# Tuning a minibinder against a pyridoxamine 5'-phosphate oxidase domain

The target is a pyridoxamine 5'-phosphate oxidase N-terminal domain-containing protein from Gammaproteobacteria.

Target sequence: MIKITGEQDEYLRNHKWAALATGRKDGSPQLSQIAYAWNGNDFAISVKSYTAKWRNALRQPKVALLIHEDRRQLVIYGTVRCIDSDPARAELTRRVHEAFFDDLKIEINDEFVSLLERDKRTIFLITPYKVLDEGFKVVQE

Starting minibinder: RKIKKIFELIDAAEHFPGFDPAIILYLIRQLARRILREADKNGDGDIARIVREIVKEAEEKFEGADQ

Backbone model:
Amino acid sequence: MIKITGEQDEYLRNHKWAALATGRKDGSPQLSQIAYAWNGNDFAISVKSYTAKWRNALRQPKVALLIHEDRRQLVIYGTVRCIDSDPARAELTRRVHEAFFDDLKIEINDEFVSLLERDKRTIFLITPYKVLDEGFKVVQE
Amino acid sequence: RKIKKIFELIDAAEHFPGFDPAIILYLIRQLARRILREADKNGDGDIARIVREIVKEAEEKFEGADQ
């Protein structure tokens, strides 16, 4: 498990969007904008199972995230665990939406689970293995 | 405050293609049910009426929307 600095952790907690890069079968990149939830250890991202990013990560799970604001950015290289079954799917879907919408509390029940199944919702759980930053202030002390 | 959150959810569904209107509408309904329970406890009939109207409009706007 790599170490995330306090400033990097705060940056991740204070942002909601990232560019996600996955690898296509031929090696070319696929990019998409996504909402994420960071908990200090990993990223949760809600994904539909019929998308290219889902198929790409099932085949080859190494991905990258870019979180950019003005002159600051974090680049996260990570390994995806693809989750399409409950209770983990429902809990992580709640995590993404509660992180994005402040003060929202989501009840998990049979209606919610049925919605995820009908909507073909799945989860990427991304564990970082490398972090690069730019424009971050070096904290002395 | 909670009513402002409903408008934030509506805005997200209209402006970000990565969010699914079906999940957003579910969240709007769940939040509205909480607000309506609280309004019933407090006797806030005006709030209850406004929330029901907002939910109905969101349902008309987003129900059956293609993605």

All structures, and all verdicts on whether binding rises, falls or holds, are computed rather than measured.

## The binder's helices and connecting loop

Round 1 makes four binder substitutions: K5L, A12W, F16M and Q30H. On helix 1, K5 hydrogen-bonds to the target's D102 backbone and A12 rests on F101. Loop residue F16 meets target W17 and Q33, while Q30 on helix 2 engages target I106 and E107. With these substitutions, the predicted complex is about as tight as before, so the starting design remains the parent. L5 and W12 find hydrophobic partners, but H30 disengages and binder F19 loses target W17, F100 and F101. Gains and losses may cancel.

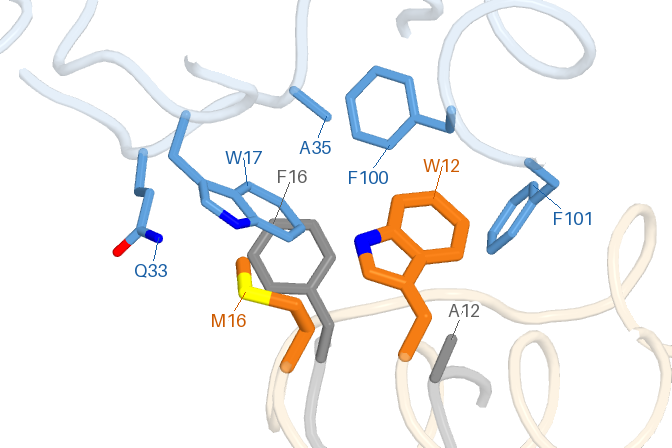
A12W and F16M near target W17, Q33, F100 and F101, with old side chains gray, new ones orange and target residues blue. In every panel, a dashed line is a polar contact in that particular model; the text goes by what most predictions agree on, which may be fewer bonds.

Round 2 tries I24V, shortening a helix 2 side chain that lies against target F101. Our model suggests that this has little effect on recognition, and the parent stays. Valine makes no persistent target contact, so that particular contact with F101 seems dispensable.

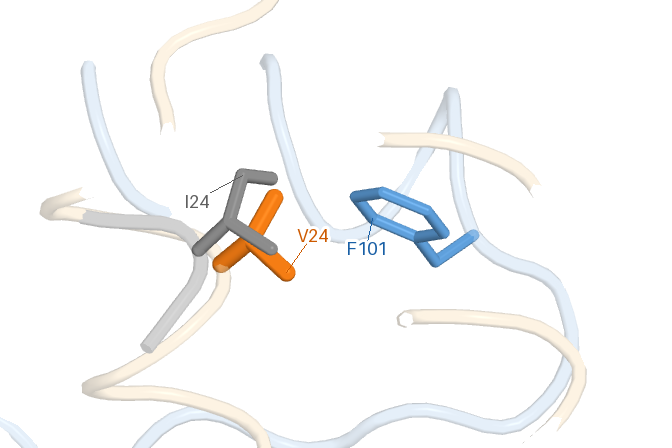
I24V beside target F101.

Round 3 changes the neighbor, I23H, where isoleucine leans on target H97 and R121. In terms of predicted binding, this is a step backward from the parent. The variant cannot be placed reliably on the target; a polar ring may be a poor match for a spot that accommodates a branched hydrocarbon.

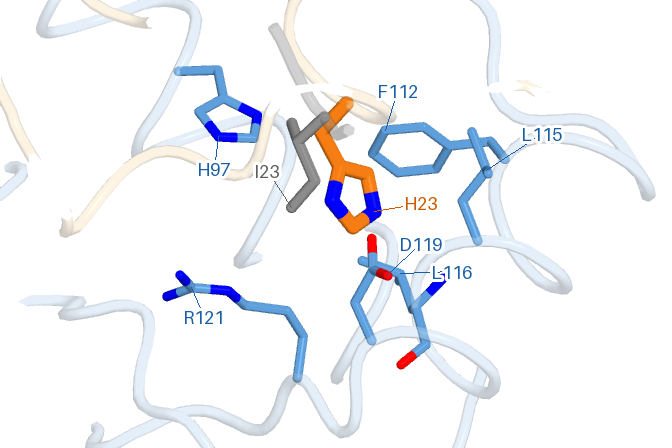
I23H among target H97, L115, D119 and R121.

Round 4 builds G18T from the parent, replacing a loop glycine that only grazes target R121. The variant is predicted to be the stronger binder and becomes the parent. The T18 backbone hydrogen-bonds to R121, although binder L27 loses target L104 and binder R33 loses its salt bridge to target E111. Since the new bond uses the backbone, threonine may help by restricting a flexible loop.

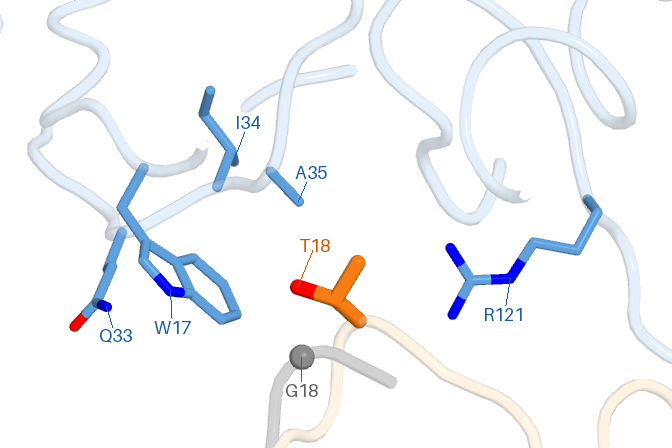
G18T near target W17, I34 and R121.

## Helix 2 and the neighboring aromatic patch

Round 5 combines E8I, F16T, A22L and Q30K. Binder E8 brushes target F101, F16 sits against target W17, A22 skims target L115, R118 and D119, and Q30 contacts target I106 and hydrogen-bonds to the E107 backbone. When these are introduced, the modelled complex is far weaker. No dependable binding arrangement emerges, so the contacts cannot identify a culprit.

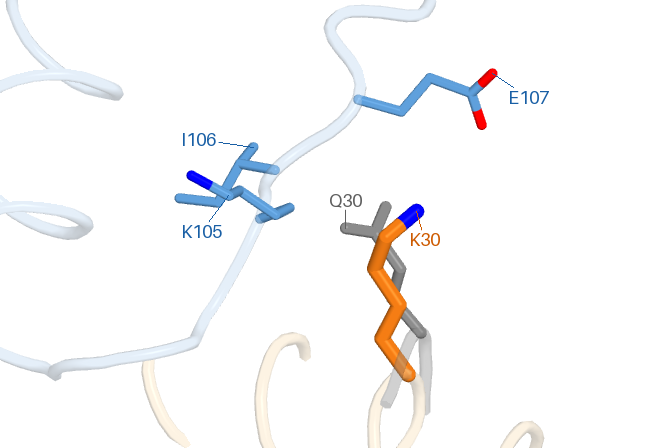
Q30K beside target K105, I106 and E107.

Round 6 brings E8Q, A22Q, L27Q and R34T. Binder E8 and A22 are peripheral, whereas L27 nestles against target H97 and I106, and R34 hydrogen-bonds to the target's K105 backbone. Our model suggests that the set severely hinders recognition, leaving the binder's position uncertain. Making position 27 polar and removing the long arginine are both plausible costs, though neither is tested alone.

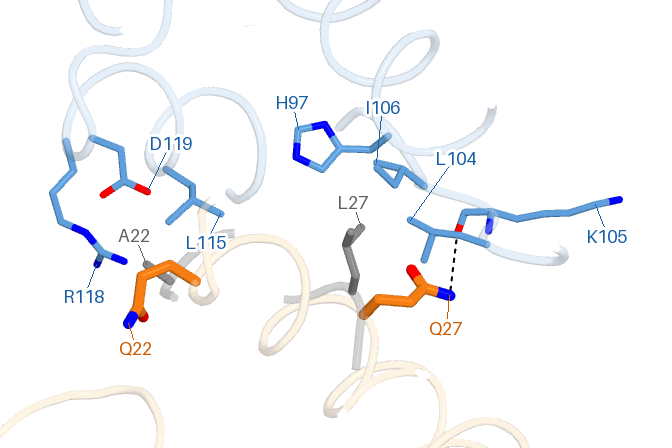
L27Q and A22Q with target H97, I106, L115 and D119.

Round 7 tests I24W, where the parent's isoleucine touches target F101. For predicted binding, it is a large step backward. There is no trustworthy complex to inspect, but since valine is tolerated, the likeliest reading is that an indole is too bulky here.

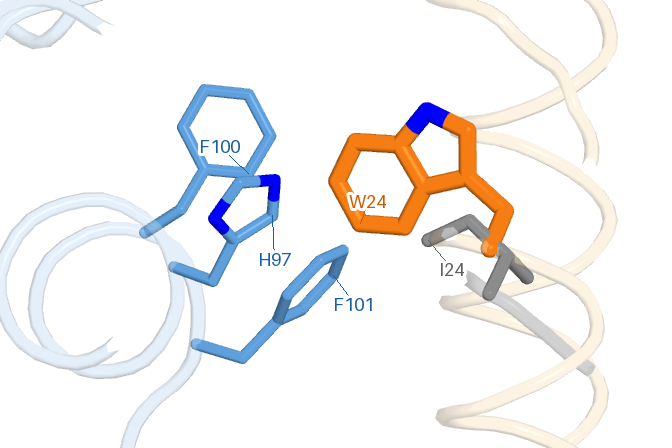
I24W near target H97, F100 and F101.

Round 8 makes F19L in the loop, where phenylalanine sits among target W17, H97, F100 and F101. This variant is computed to bind more weakly than the parent. Leucine keeps W17 and F100 but loses H97 and F101, while binder L27 regains target L104. The aromatic patch probably needs a broad, flat ring to span it.

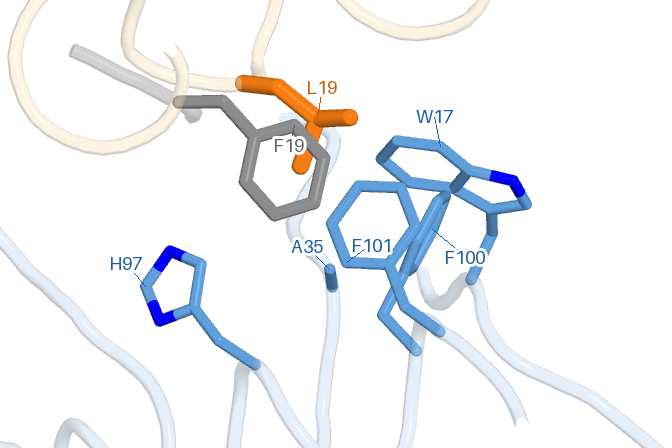
F19L amid target W17, H97, F100 and F101.

## The helix faces around target F101

Round 9 tries K5V, replacing the lysine that hydrogen-bonds to the target's D102 backbone. With valine in place, the predicted complex is tighter, and K5V joins G18T in the parent. V5 lies against target D103 and L104, binder E8 settles onto target F101, and binder L9 reaches L104, though binder I23 leaves target H97. Closer packing along helix 1 appears to outweigh a hydrogen bond from a flexible side chain.

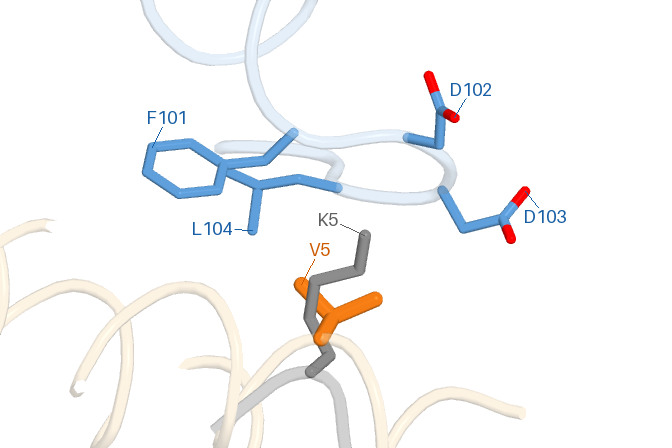
K5V beside target F101, D102, D103 and L104.

Round 10 combines L9I, P17N, I23V and L27I. Binder L9 contacts target F101 and L104, the P17 backbone hydrogen-bonds to target R121, I23 lightly touches the surface around target L115, and L27 meets target H97 and I106. The model suggests much poorer recognition. I9 and I27 keep the old partners, but N17 loses its hold, and binder E8 and I24 come off F101. Several small changes in shape may together unseat the binder.

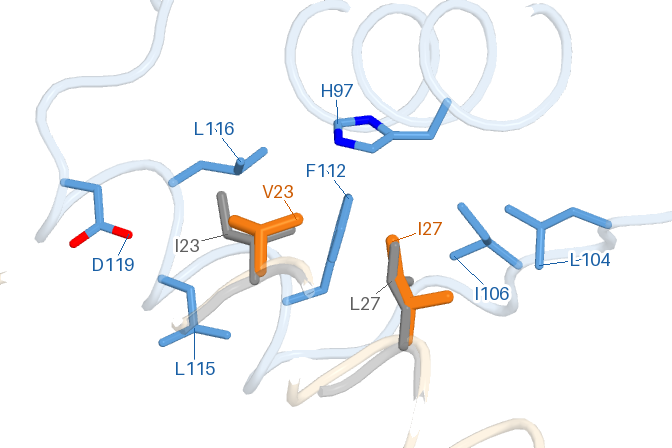
L27I and I23V with target H97, L104, I106 and L115.

Round 11 tests E8V on helix 1, where glutamate now rests on target F101. In predicted binding, it falls behind the parent. Valine still touches F101, but binder V5 loses target L104 and binder P17 loses its bond to target R121. The short, branched side chain may shift how the helix sits.

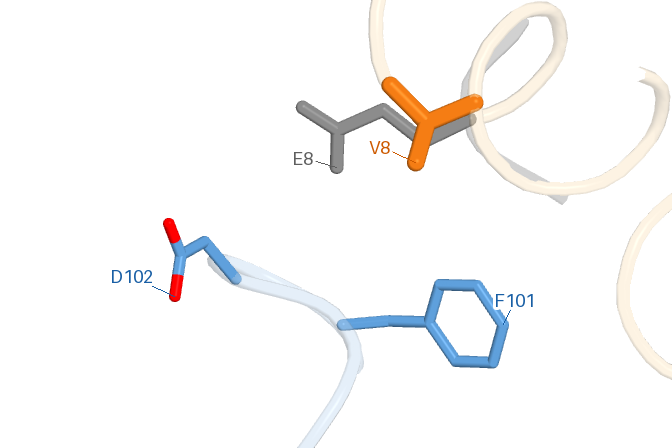
E8V next to target F101 and D102.

Round 12 builds I24F from the parent, again replacing the isoleucine against target F101. The variant is expected to be a much weaker binder. Its ring reaches target H97 as well as F101, and some contacts appear elsewhere, but binder F19 loses F101, and both P17 and T18 lose their backbone bonds to target R121. As with tryptophan, bulk is the likely problem, here apparently displacing the loop.

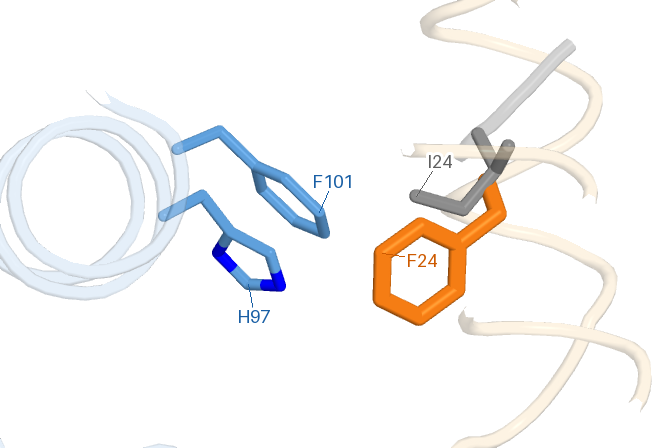
I24F beside target H97 and F101.

Round 13 introduces E8Q, L9K, A12V and L31A. Binder E8, L9 and A12 all lie against target F101; L9 also contacts target L104, which binder L31 just brushes. With these substitutions, the complex is predicted to be far weaker, and its geometry is unresolved. A charged lysine facing a hydrophobic surface is a reasonable suspect, but the other changes may contribute.

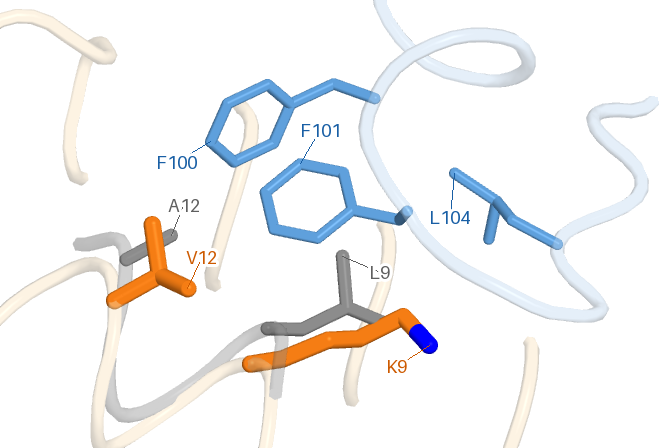
L9K and A12V near target F100, F101 and L104.

## The loop near target R121 and the adjoining helix

Round 14 makes R1M, L9M, P17D and T18E. Binder R1 has no lasting contact, L9 rests on target F101 and L104, and the P17 and T18 backbones hydrogen-bond to target R121. Our model suggests that the combination enhances recognition, and all four pass into the parent.

M1 only grazes target D103, M9 keeps leucine's partners, D17 preserves the backbone bond, and E18 turns to target W17 and I34. Helix 2 gains packing against target F112, L115 and D119, while binder V5, E8 and Y26 give up some contact. Extra negative charge near R121 might help, but no single substitution can take the credit.

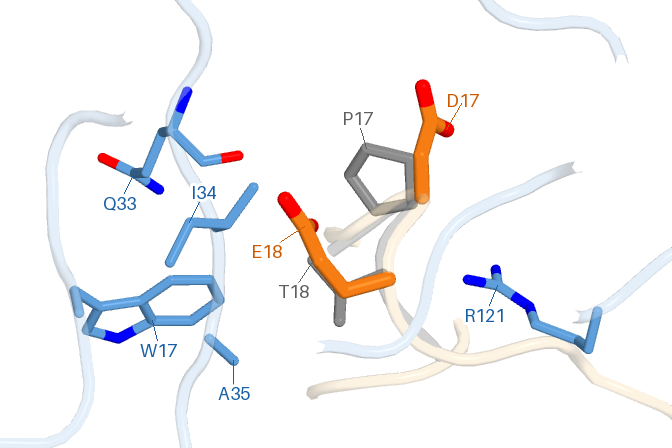
T18E and P17D with target W17, I34 and R121.

Round 15 combines E18L, D20N, I23V and D66E. Binder E18 touches target W17 and I34, D20 forms salt bridges with target K48 and R121, I23 meets target L115, L116 and D119, and D66 skims target R118. Predicted binding takes a large step backward. N20 hydrogen-bonds to D119 but forfeits the salt bridges, V23 loses L116, L18 adds target Q33, and E66 has no stable partner. The lost charge pairing probably matters more than relieving repulsion from D119, although D20N is not isolated.

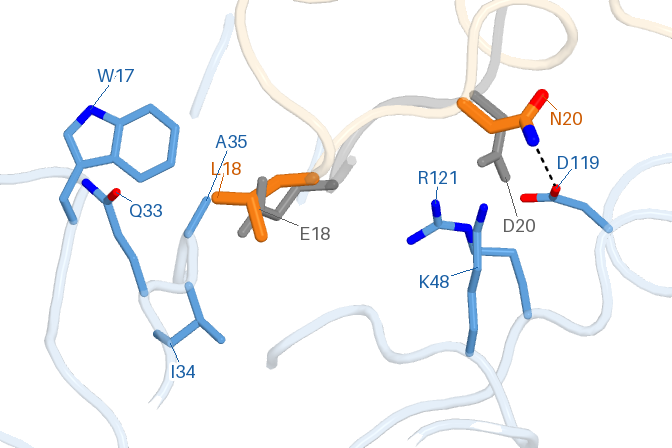
E18L and D20N near target W17, K48, D119 and R121.

Round 16 builds F19Y from the parent, adding a hydroxyl to the ring that contacts target H97, F100 and F101. It is predicted to be by far the weaker binder, with no convincing placement on the target. The hydroxyl may clash or become buried without a hydrogen-bond partner.

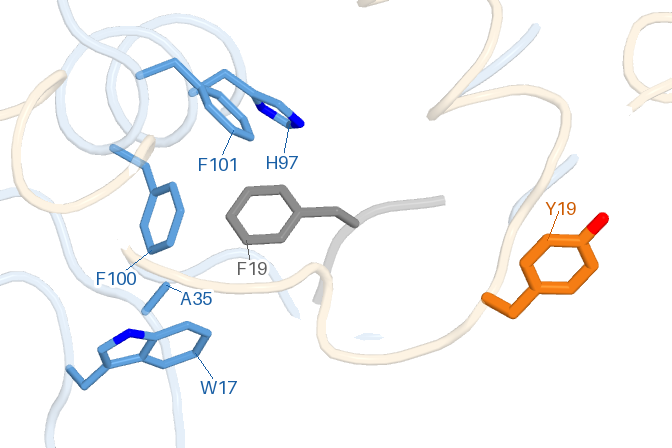
F19Y, overlaid on the parent's pose, among target W17, H97, F100 and F101.

Round 17 tries E18S, I24L, L27Y and Q30D. In the parent, E18 meets target W17 and I34, I24 touches target F101, L27 contacts target H97, I106 and F112, and Q30 hydrogen-bonds to the target's E107 backbone. When these go in, the modelled complex is about equally tight, and the parent is kept. The S18 backbone bonds to target R121, L24 retains F101, and Y27 hydrogen-bonds to H97. These gains may be offset as D30 loses E107 and binder Y26 loses target N109 and F112.

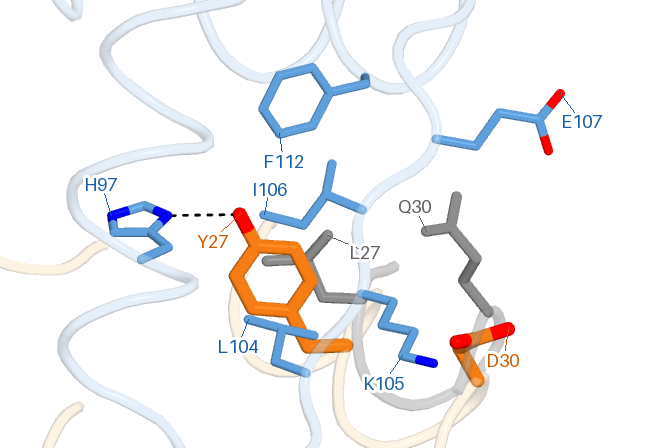
L27Y and Q30D with target H97, K105, E107 and F112.

## The interface as a whole

The best design comes from round 14 and carries R1M, K5V, L9M, P17D and G18E relative to the start. It is predicted to bind far better than the starting design, with a confidently modelled interface.

Final sequence: MKIKVIFEMIDAAEHFDEFDPAIILYLIRQLARRILREADKNGDGDIARIVREIVKEAEEKFEGADQ

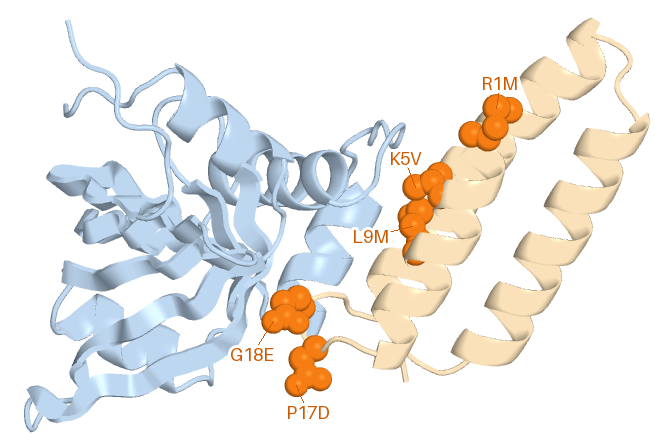
The final complex, with the target pale blue, the binder pale orange and side chains that differ from the start as orange spheres.

The predictions favor a binder loop that sets phenylalanine 19 against target H97, F100 and F101; leucine does worse there, and tyrosine much worse. Beside it, the favored design keeps D20 paired with target K48 and R121 and offers R121 a backbone hydrogen bond. Threonine beats glycine at position 18, and acidic residues at 17 and 18 belong to the best combination.

On helix 1, the predictions favor nonpolar V5, M9 and A12 over the target's F101 and L104 patch. On helix 2, they favor isoleucine at 23 and a modest aliphatic side chain at 24. Binder Y26 and L27 cover the surface around target F112, while Q30 and R34 hydrogen-bond to the target backbone, though none of these four is tested alone.

The substitutions to avoid are large aromatics at 24, histidine at 23, valine at 8 and, less certainly, a charge at 9 or loss of the charge at 20. Added hydrophobic contact seems to pay only when the loop stays seated against the aromatic patch and target R121.